# Redesigning a minibinder against an Oppiidae short-chain dehydrogenase

The target is a short-chain dehydrogenase from Oppiidae: MEIKFTGIGKALVQKLISCEAFVIALDCRVDQLRLLEDEFKGNIETICVDLNDWNGVQSALNSVDRIDLVVNNAGICLLESVGCISEESVDRQLALNTKALINVSQTVAQQWIESARKGAIVNISSQSSMRALRDHLVYCATKGAVDQITRVLALELAAHRIRVNAVQPTVVWTDLAKIVWADPVVSGAMKSRIPMGRFAEPEEVADAVAFLLSDRAAMITGATLPVDGGFLCT

Starting minibinder: PSEEARELFEELLELLRENGLATERVEELFEAGELSEEVLDEALDVFEAIFENERRNGPDVDYYADAANYAPDEERRERRRARR

Here is the predicted structure of the unmutated complex.
């Protein structure tokens, strides 16, 4: 799980630790990992690895004694209009949002199968997996792929007591979002498309993730759960 | 706030004003110490992309409806550092 010190990733770490989980955080940024270690010491282990390094990720995950749950949170969005999309932008978004998610998921699932242990995976998708957004062609494509990857993983892993689900957030009120959506005319236009009339808080996404990881979701697999204030239902 | 964060903040304010966006909330967040250098770099990446796209395609009120995680654009950040 790639985690920035702020935003959804930090809220995920806080929620999981509050539910008595020990967190193993994968990120390529050593300074960000040290901040997490300092804040959550005793409840977190960090591993510095580039999620685009296929073999490196497998080695890192296989070095961990026990993994019970996975959250695939890493992702990037590069805004480009049709006609201006670069090959590099496509490769970067596909690699991190799609290929890396497959690699992490199958590597850990294989460990669970070989040790006959149950598990659960939650993928952070997006409302963009279901709704076209201007200048988001590649991002939308990658999140649509995440939804289908979720369904195939759930189908193939169900016999091994492994559940796989995704959440589909709307705009999440992160530190970055507070700047990007600071103009009230701009934010008002987007909020008007969300029936609940507000953006999601990072903690609200984390709550949905924790539920899907928990035994209370024991019959839930292959699901894509909007955390969007009703955006997708209209 | 660091000198780098202040320089990024000033650059962000200039960009927003040039494009007719309100700056008051961003100013309040910076004065409260709530804007890190990384968040300011990310915001500049986002707004530069928005305004580049708007010049090509016109205004688009939907353009950030779901962006939970934006990648750093090191090329833009290097150009910003070089301009300083």
């Amino acid at each position: 799980m790639e985690i920035k010190f702020t935003g959804i990733g930090k809220a995920l770490v806080q929620k999981l630790i509050s539910c008595e989980a020990f967190v193993i955080a994968l990120d390529c940024r050593v300074d960000q990992l040290r901040l997490l270690e300092d804040e959550f010491k005793g409840n977190i282990e960090t591993i510095c690895v580039d999620l685009n390094d296929w073999n490196g990720v497998q080695s890192a995950l296989n070095s961990v004694d026990r993994i019970d749950l996975v959250v695939n949170n890493a992702g990037i969005c590069l805004l480009e209009s049709v006609g201006c999309i670069s090959e590099e932008s496509v490769d970067r978004q596909l690699a991190l949002n799609t290929k890396a998610l497959i690699n992490v998921s199958q590597t850990v699932a294989q460990q669970w199968i070989e040790s006959a242990r149950k598990g659960a995976i939650v993928n952070i998708s997006s409302q963009s997996s279901m709704r076209a957004l201007r200048d988001h062609l590649v991002y939308c494509a990658t999140k649509g792929a995440v939804d289908q990857i979720t369904r195939v993983l759930a189908l193939e892993l169900a016999a091994h007591r492994i559940r796989v689900n995704a959440v589909q957030p709307t705009v999440v009120w992160t530190d970055l979002a507070k700047i990007v959506w600071a103009d009230p005319v701009v934010s008002g236009a987007m909020k008007s498309r969300i029936p609940m009339g507000r953006f999601a808080e990072p903690e609200e996404v984390a709550d949905a993730v924790a539920f899907l990881l928990s035994d209370r979701a024991a019959m839930i697999t292959g699901a894509t759960l909007p955390v969007d204030g009703g955006f997708l239902c209209t | 706030p660091s000198e780098e964060a202040r320089e990024l903040f000033e650059e962000l304010l200039e960009l927003l004003r040039e494009n007719g966006l309100a700056t008051e909330r961003v100013e309040e967040l910076f004065e409260a110490g709530e804007l890190s250098e990384e968040v300011l770099d990310e915001a500049l990446d986002v707004f530069e992309a928005i305004f580049e796209n708007e010049r090509r395609n016109g205004p688009d009120v939907d353009y950030y409806a779901d962006a939970a995680n934006y990648a750093p654009d090191e090329e833009r950040r290097e150009r910003r550092r070089a301009r300083r």

All structures and binding effects described here are computed predictions, not measurements.

## Round 1: Asp62 to Tyr, Tyr64 to Phe, Asp66 to Tyr

Swapping Asp62 to Tyr, Tyr64 to Phe and Asp66 to Tyr in the binder's fourth helix sends computed binding sharply down. Originally, Asp62 forms a salt bridge with target Arg193, Tyr64 rests on target Val180 and Trp181, and Asp66 hydrogen-bonds to target Ser126. The variant cannot be placed reliably, perhaps because bulky rings displace polar contacts. The starting design stays.

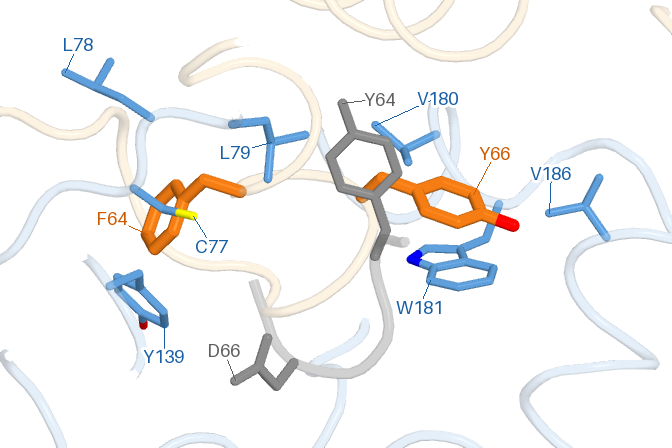
Asp66 to Tyr and Tyr64 to Phe, overlaid on the earlier pose, with old side chains gray, new ones orange and target residues, including Tyr139 and Trp181, blue. Here and below, any dashes link polar atoms that lie close in one sampled model; the description keeps to bonds found in a majority of the models.

## Round 2: Val61 to Ile

Val61 to Ile, also in helix 4, ranks better and is kept. Valine only grazes target Ala189, whereas isoleucine lies against the target's Trp181, Val186, Ala189, Met190 and Arg193 as the binder shifts. One extra carbon seems to help it reach this largely hydrophobic patch.

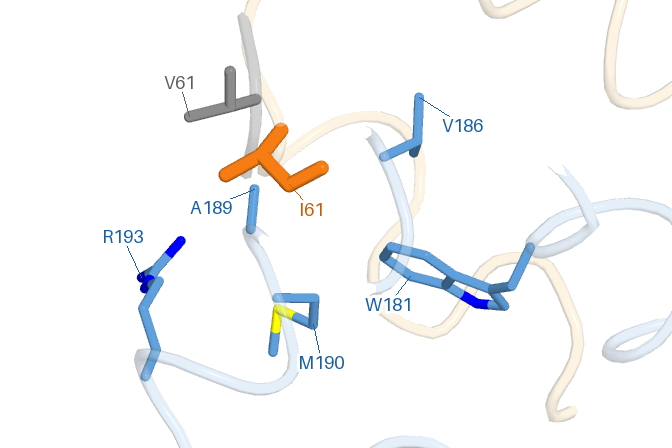
Val61 to Ile among target Trp181, Val186, Ala189, Met190 and Arg193.

## Round 3: Ile50 to Trp, Asp66 to Ser, Glu75 to Ile

With Ile50 to Trp, Asp66 to Ser and Glu75 to Ile, in helices 3, 4 and 5, predicted affinity is much lower. Beforehand, Ile50 brushes target Leu79, Asp66 hydrogen-bonds to target Ser126 and Ser128, and Glu75 has no stable partner. No dependable model emerges to show which swap matters, and all are dropped.

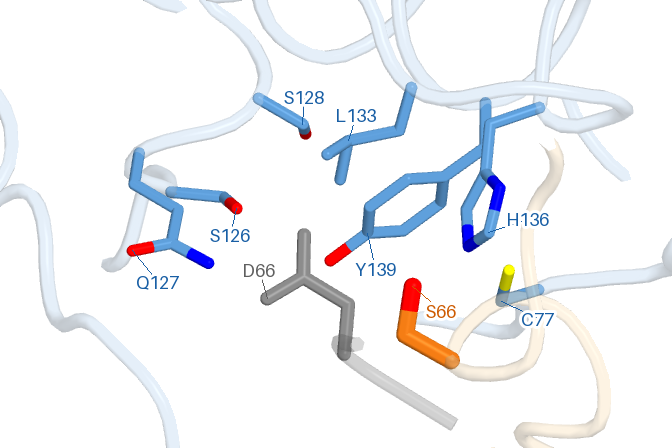
Asp66 to Ser, overlaid on the earlier pose, near target Ser126, Ser128 and Tyr139.

## Round 4: Asp60 to Ser

Asp60 to Ser, in the loop before helix 4, is computed to be favorable and joins the best design so far. A salt bridge to target Arg134 gives way to a glancing touch, and the binder shifts. These contacts do not explain the gain.

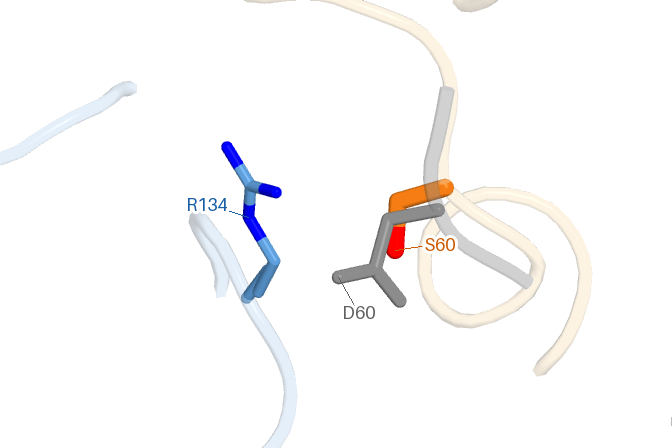
Asp60 to Ser beside target Arg134.

## Round 5: Asp62 to Ser

Asp62 to Ser, in helix 4, ranks far worse, so aspartate stays. It rests on target Leu133, hydrogen-bonds to the backbone of target Arg134 and pairs with target Arg193. Serine instead bonds to target Asp135, while binder Ile61 loses part of its patch. The carboxylate probably anchors this helix in a way a short, neutral side chain cannot.

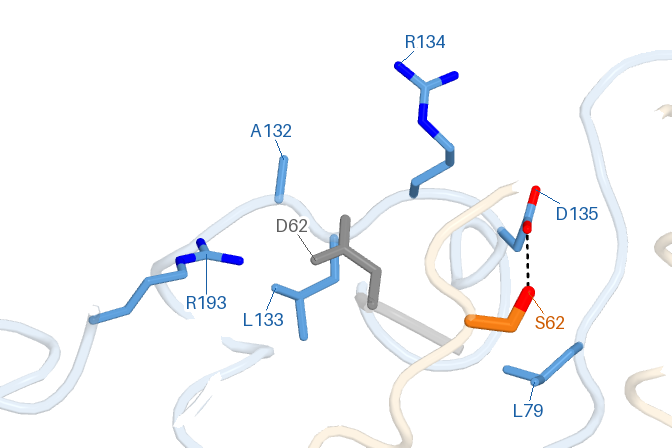
Asp62 to Ser with target Leu133, Arg134, Asp135 and Arg193.

## Round 6: Leu21 to Asp, Ala49 to Phe, Asp62 to Lys

Combining Leu21 to Asp in a loop, Ala49 to Phe in helix 3 and Asp62 to Lys is computed to be strongly unfavorable. Position 21 loses its contact with target Asp183, and Lys62 forfeits the salt bridge to target Arg193. Like charges may repel at both sites, outweighing Phe49's new packing against target Leu79, Glu80 and Asp135. None is kept.

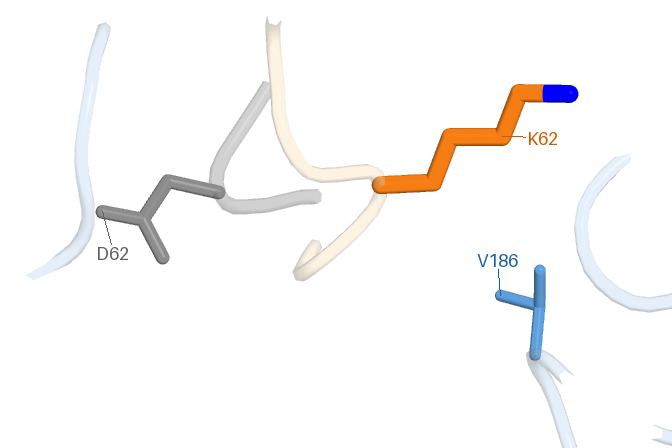
Asp62 to Lys near target Val186, with the old binder overlaid on the new pose.

## Round 7: Tyr63 to Ser

Tyr63 to Ser, in helix 4, leaves computed binding about level, and tyrosine is retained. The ring lies against target Leu79, Arg134 and Asp135, with a hydrogen bond to the last, while serine makes only faint contacts. Tyrosine may contribute less than it appears to, or a salt bridge gained between binder Glu42 and target Lys4 may compensate.

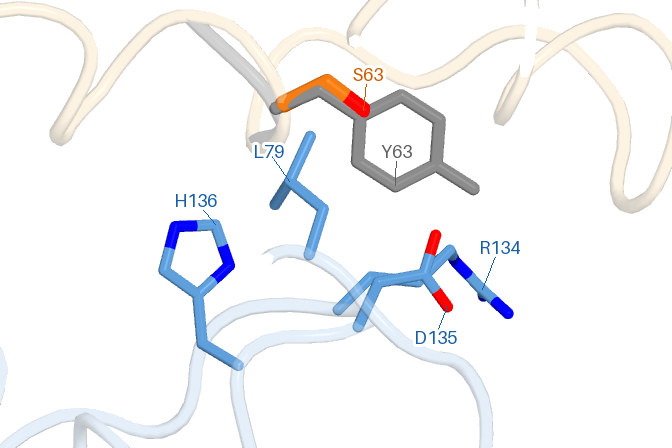
Tyr63 to Ser beside target Leu79, Arg134, Asp135 and His136.

## Round 8: Ala43 to Gly, Asp66 to Gly

After Ala43 to Gly in helix 3 and Asp66 to Gly in helix 4, computed binding goes up, and both carry forward. Position 43 loosens its contact with target Ile179. Position 66 gives up packing against target Cys77, His136 and Tyr139, along with a hydrogen bond to that histidine, which binder Tyr70 now engages. Glycine usually destabilizes helices, so removing a partly buried charge may be the offsetting benefit, though neither swap is tested alone.

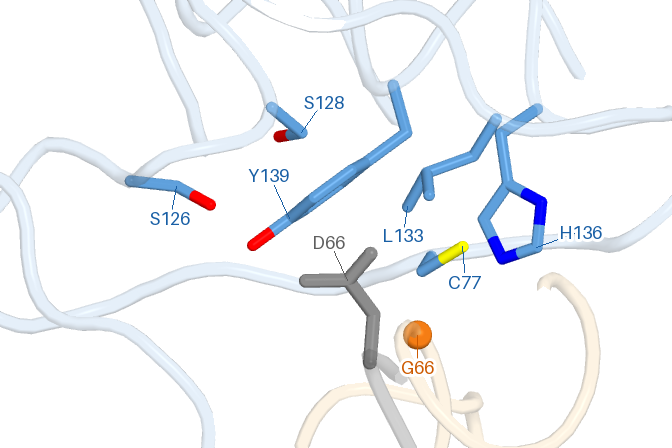
Asp66 to Gly among target Cys77, Leu133, His136 and Tyr139.

## Round 9: Ala22 to Ser, Asp41 to Glu, Gly66 to Phe

Ala22 to Ser, Asp41 to Glu and Gly66 to Phe give higher predicted affinity, and all are kept. Loop residue 22 retains its backbone hydrogen bond to target Asp183, and position 41 in helix 3 has no lasting target contact either way. Unlike glycine, Phe66 settles against target Cys77, Leu79 and His136, adding a backbone hydrogen bond with the histidine. Filling this space with an uncharged ring is a plausible contribution, but the gain belongs to the set.

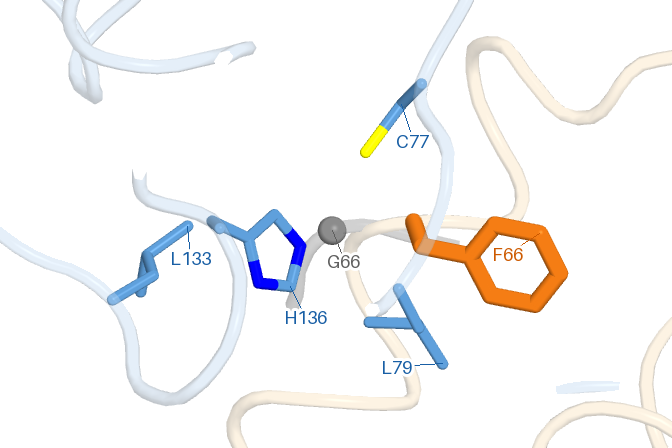
Gly66 to Phe with target Cys77, Leu79, Leu133 and His136.

## Round 10: Ile50 to Phe

Ile50 to Phe, in helix 3, ranks far worse than the best design so far and is discarded. Isoleucine only skims target Leu79, yet the variant has no trustworthy binding pose. Together with the tryptophan in round 3, this suggests little room for an aromatic ring.

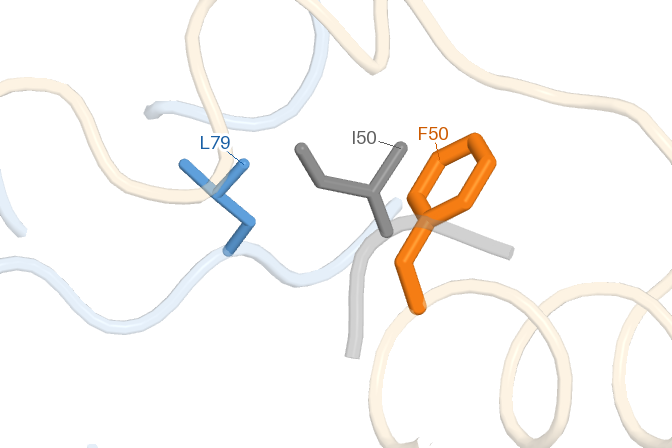
Ile50 to Phe beside target Leu79.

## Round 11: Ser22 to Met, Ser60 to Trp

The loop swaps Ser22 to Met and Ser60 to Trp bring computed binding steeply down, so both serines stay. Ser22 has a backbone hydrogen bond with target Asp183, and Ser60 lightly meets target Arg134. Larger side chains might crowd these loops, but the variant's placement is too uncertain to tell.

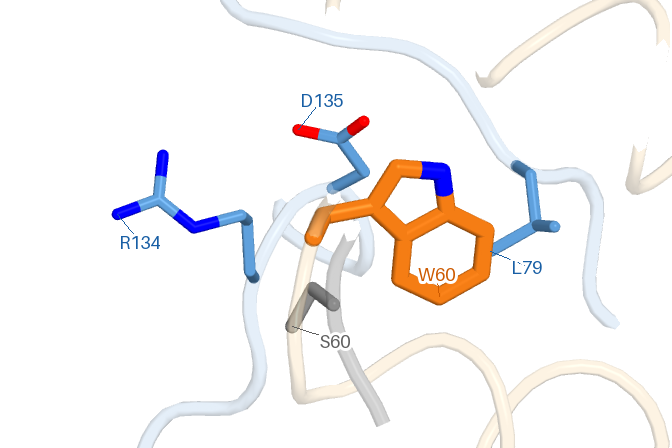
Ser60 to Trp, overlaid on the earlier pose, near target Leu79, Arg134 and Asp135.

## Round 12: Leu29 to Ile, Phe47 to Leu

With Leu29 to Ile in helix 2 and Phe47 to Leu in helix 3, predicted affinity is far lower, and neither is kept. Position 29 still contacts target Lys178. Phe47 spans target Ile179 and Val180, whereas leucine reaches only Val180, and binder Val39 also loses Ile179. Thinner coverage of this hydrophobic surface may explain the drop.

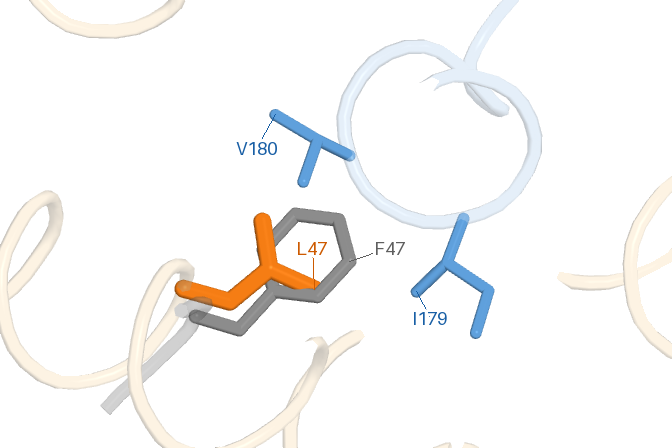
Phe47 to Leu against target Ile179 and Val180.

## Round 13: Tyr70 to Phe

Tyr70 to Phe, in the loop after helix 4, is computed to be highly unfavorable and is set aside. Tyrosine leans on target Leu176, and without its hydroxyl the binder finds no convincing pose. The hydroxyl appears to matter, though that packing contact does not show why.

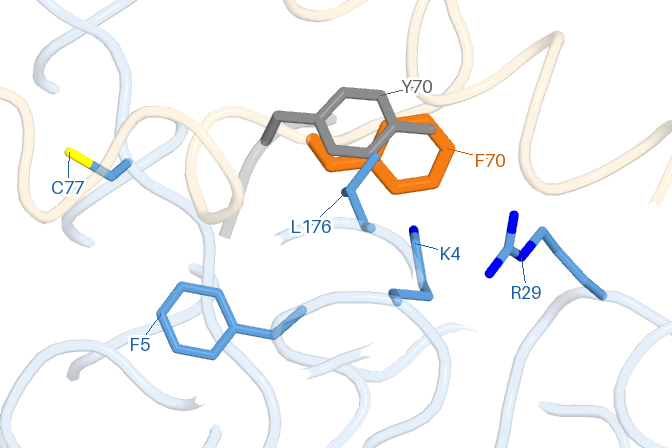
Tyr70 to Phe near target Lys4, Phe5, Cys77 and Leu176.

## Round 14: Ser60 to Asp, Phe66 to Asp, Asn69 to Ala

Reverting Ser60 to Asp and Phe66 to Asp, together with Asn69 to Ala in helix 4, ranks much worse. Asp60 regains its salt bridge to target Arg134, and Asp66 hydrogen-bonds to target Ser126 and Tyr139. Ala69 keeps a backbone bond to target Cys77 but loses asparagine's hydrogen bond to Tyr139 and its packing along target Gly75 to Cys77. The restored polar contacts apparently cannot repay these losses and that of the Phe66 ring. All are rejected.

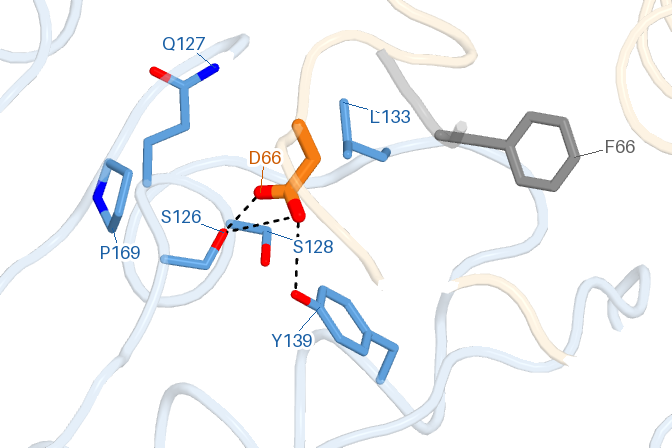
Phe66 to Asp near target Ser126 and Tyr139, with the old binder overlaid on the new pose.

## Round 15: Ala67 to Val

On swapping Ala67 to Val in helix 4, computed binding goes far down, so alanine remains. Alanine sits against target Val180, while valine has no settled contact and the binder adopts a different pose. A branched side chain is probably too large for this spot.

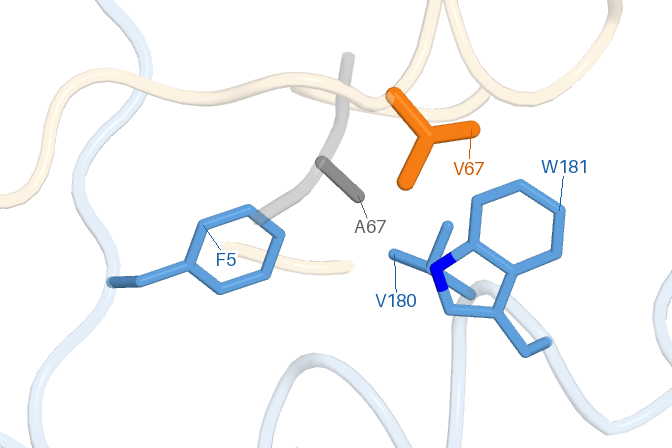
Ala67 to Val near target Phe5, Val180 and Trp181, with the old binder overlaid on the new pose.

## Round 16: Ser22 to Arg, Tyr64 to Leu, Asn69 to Pro

Ser22 to Arg, Tyr64 to Leu and Asn69 to Pro yield much lower predicted affinity and are dropped. Arg22 still meets target Asp183, and Leu64 keeps target Val180 and Trp181 but loses Val186. Pro69 retains only a faint touch on target Gly75. Proline has neither a backbone NH nor a side-chain amide, so the lost bonds to target Cys77 and Tyr139 are a likely contributor.

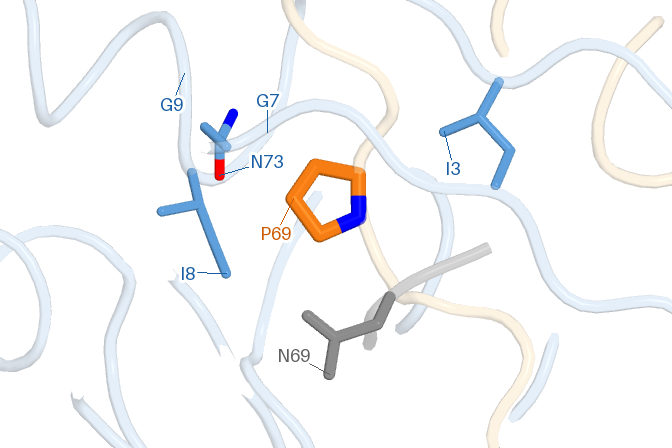
Asn69 to Pro near target Ile3, Ile8 and Asn73, with the old binder overlaid on the new pose.

## Round 17: Leu12 to Ala, Ala49 to Gly

Leu12 to Ala in helix 1, paired with Ala49 to Gly in helix 3, ranks far worse and is not adopted. Leu12 contacts target Ile179, and Ala49 just reaches target Leu79. The variant has no reliable pose; trimming both may cost hydrophobic contact and weaken the binder's fold.

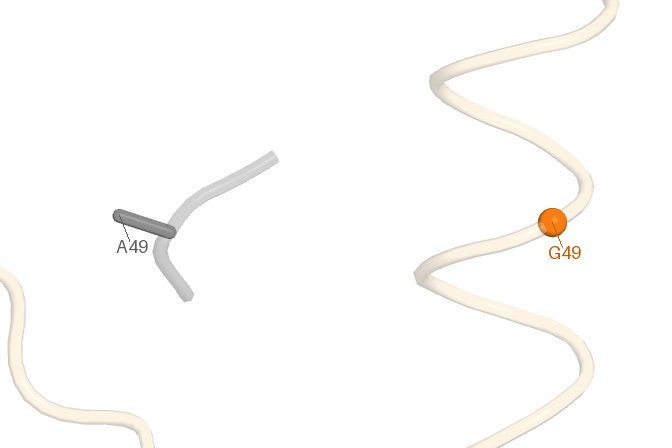
Ala49 to Gly, overlaid on the earlier pose, with no target residue close enough to draw.

## The resulting design

The best design overall comes from round 9 and ranks far better than the start. It carries Ala22 to Ser, Asp41 to Glu, Ala43 to Gly, Asp60 to Ser, Val61 to Ile and Asp66 to Phe, and its interface is predicted with confidence.

Final sequence: PSEEARELFEELLELLRENGLSTERVEELFEAGELSEEVLEEGLDVFEAIFENERRNGPSIDYYAFAANYAPDEERRERRRARR

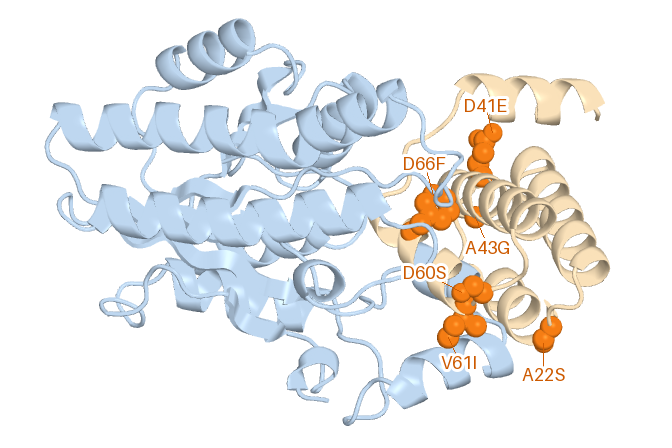
The final complex, with the target pale blue, the binder pale orange and side chains that differ from the start as orange spheres.

## What this target wants from a binder

The predictions favor an interface centered on binder helix 4. Isoleucine suits position 61, against target Ala189 and Met190, and aspartate suits 62, opposite target Arg193. Position 67 is best left small. Combined swaps also point to an uncharged residue at 66, preferably phenylalanine, and to asparagine at 69 for bonding with target Cys77 and Tyr139.

Around that helix, the predictions favor serine at 60, tyrosine at 70 and, less certainly, Leu12 and Phe47 as hydrophobic cover for target Ile179. They disfavor aromatic rings at 50, valine at 67, and losing either the negative charge at 62 or the hydroxyl at 70.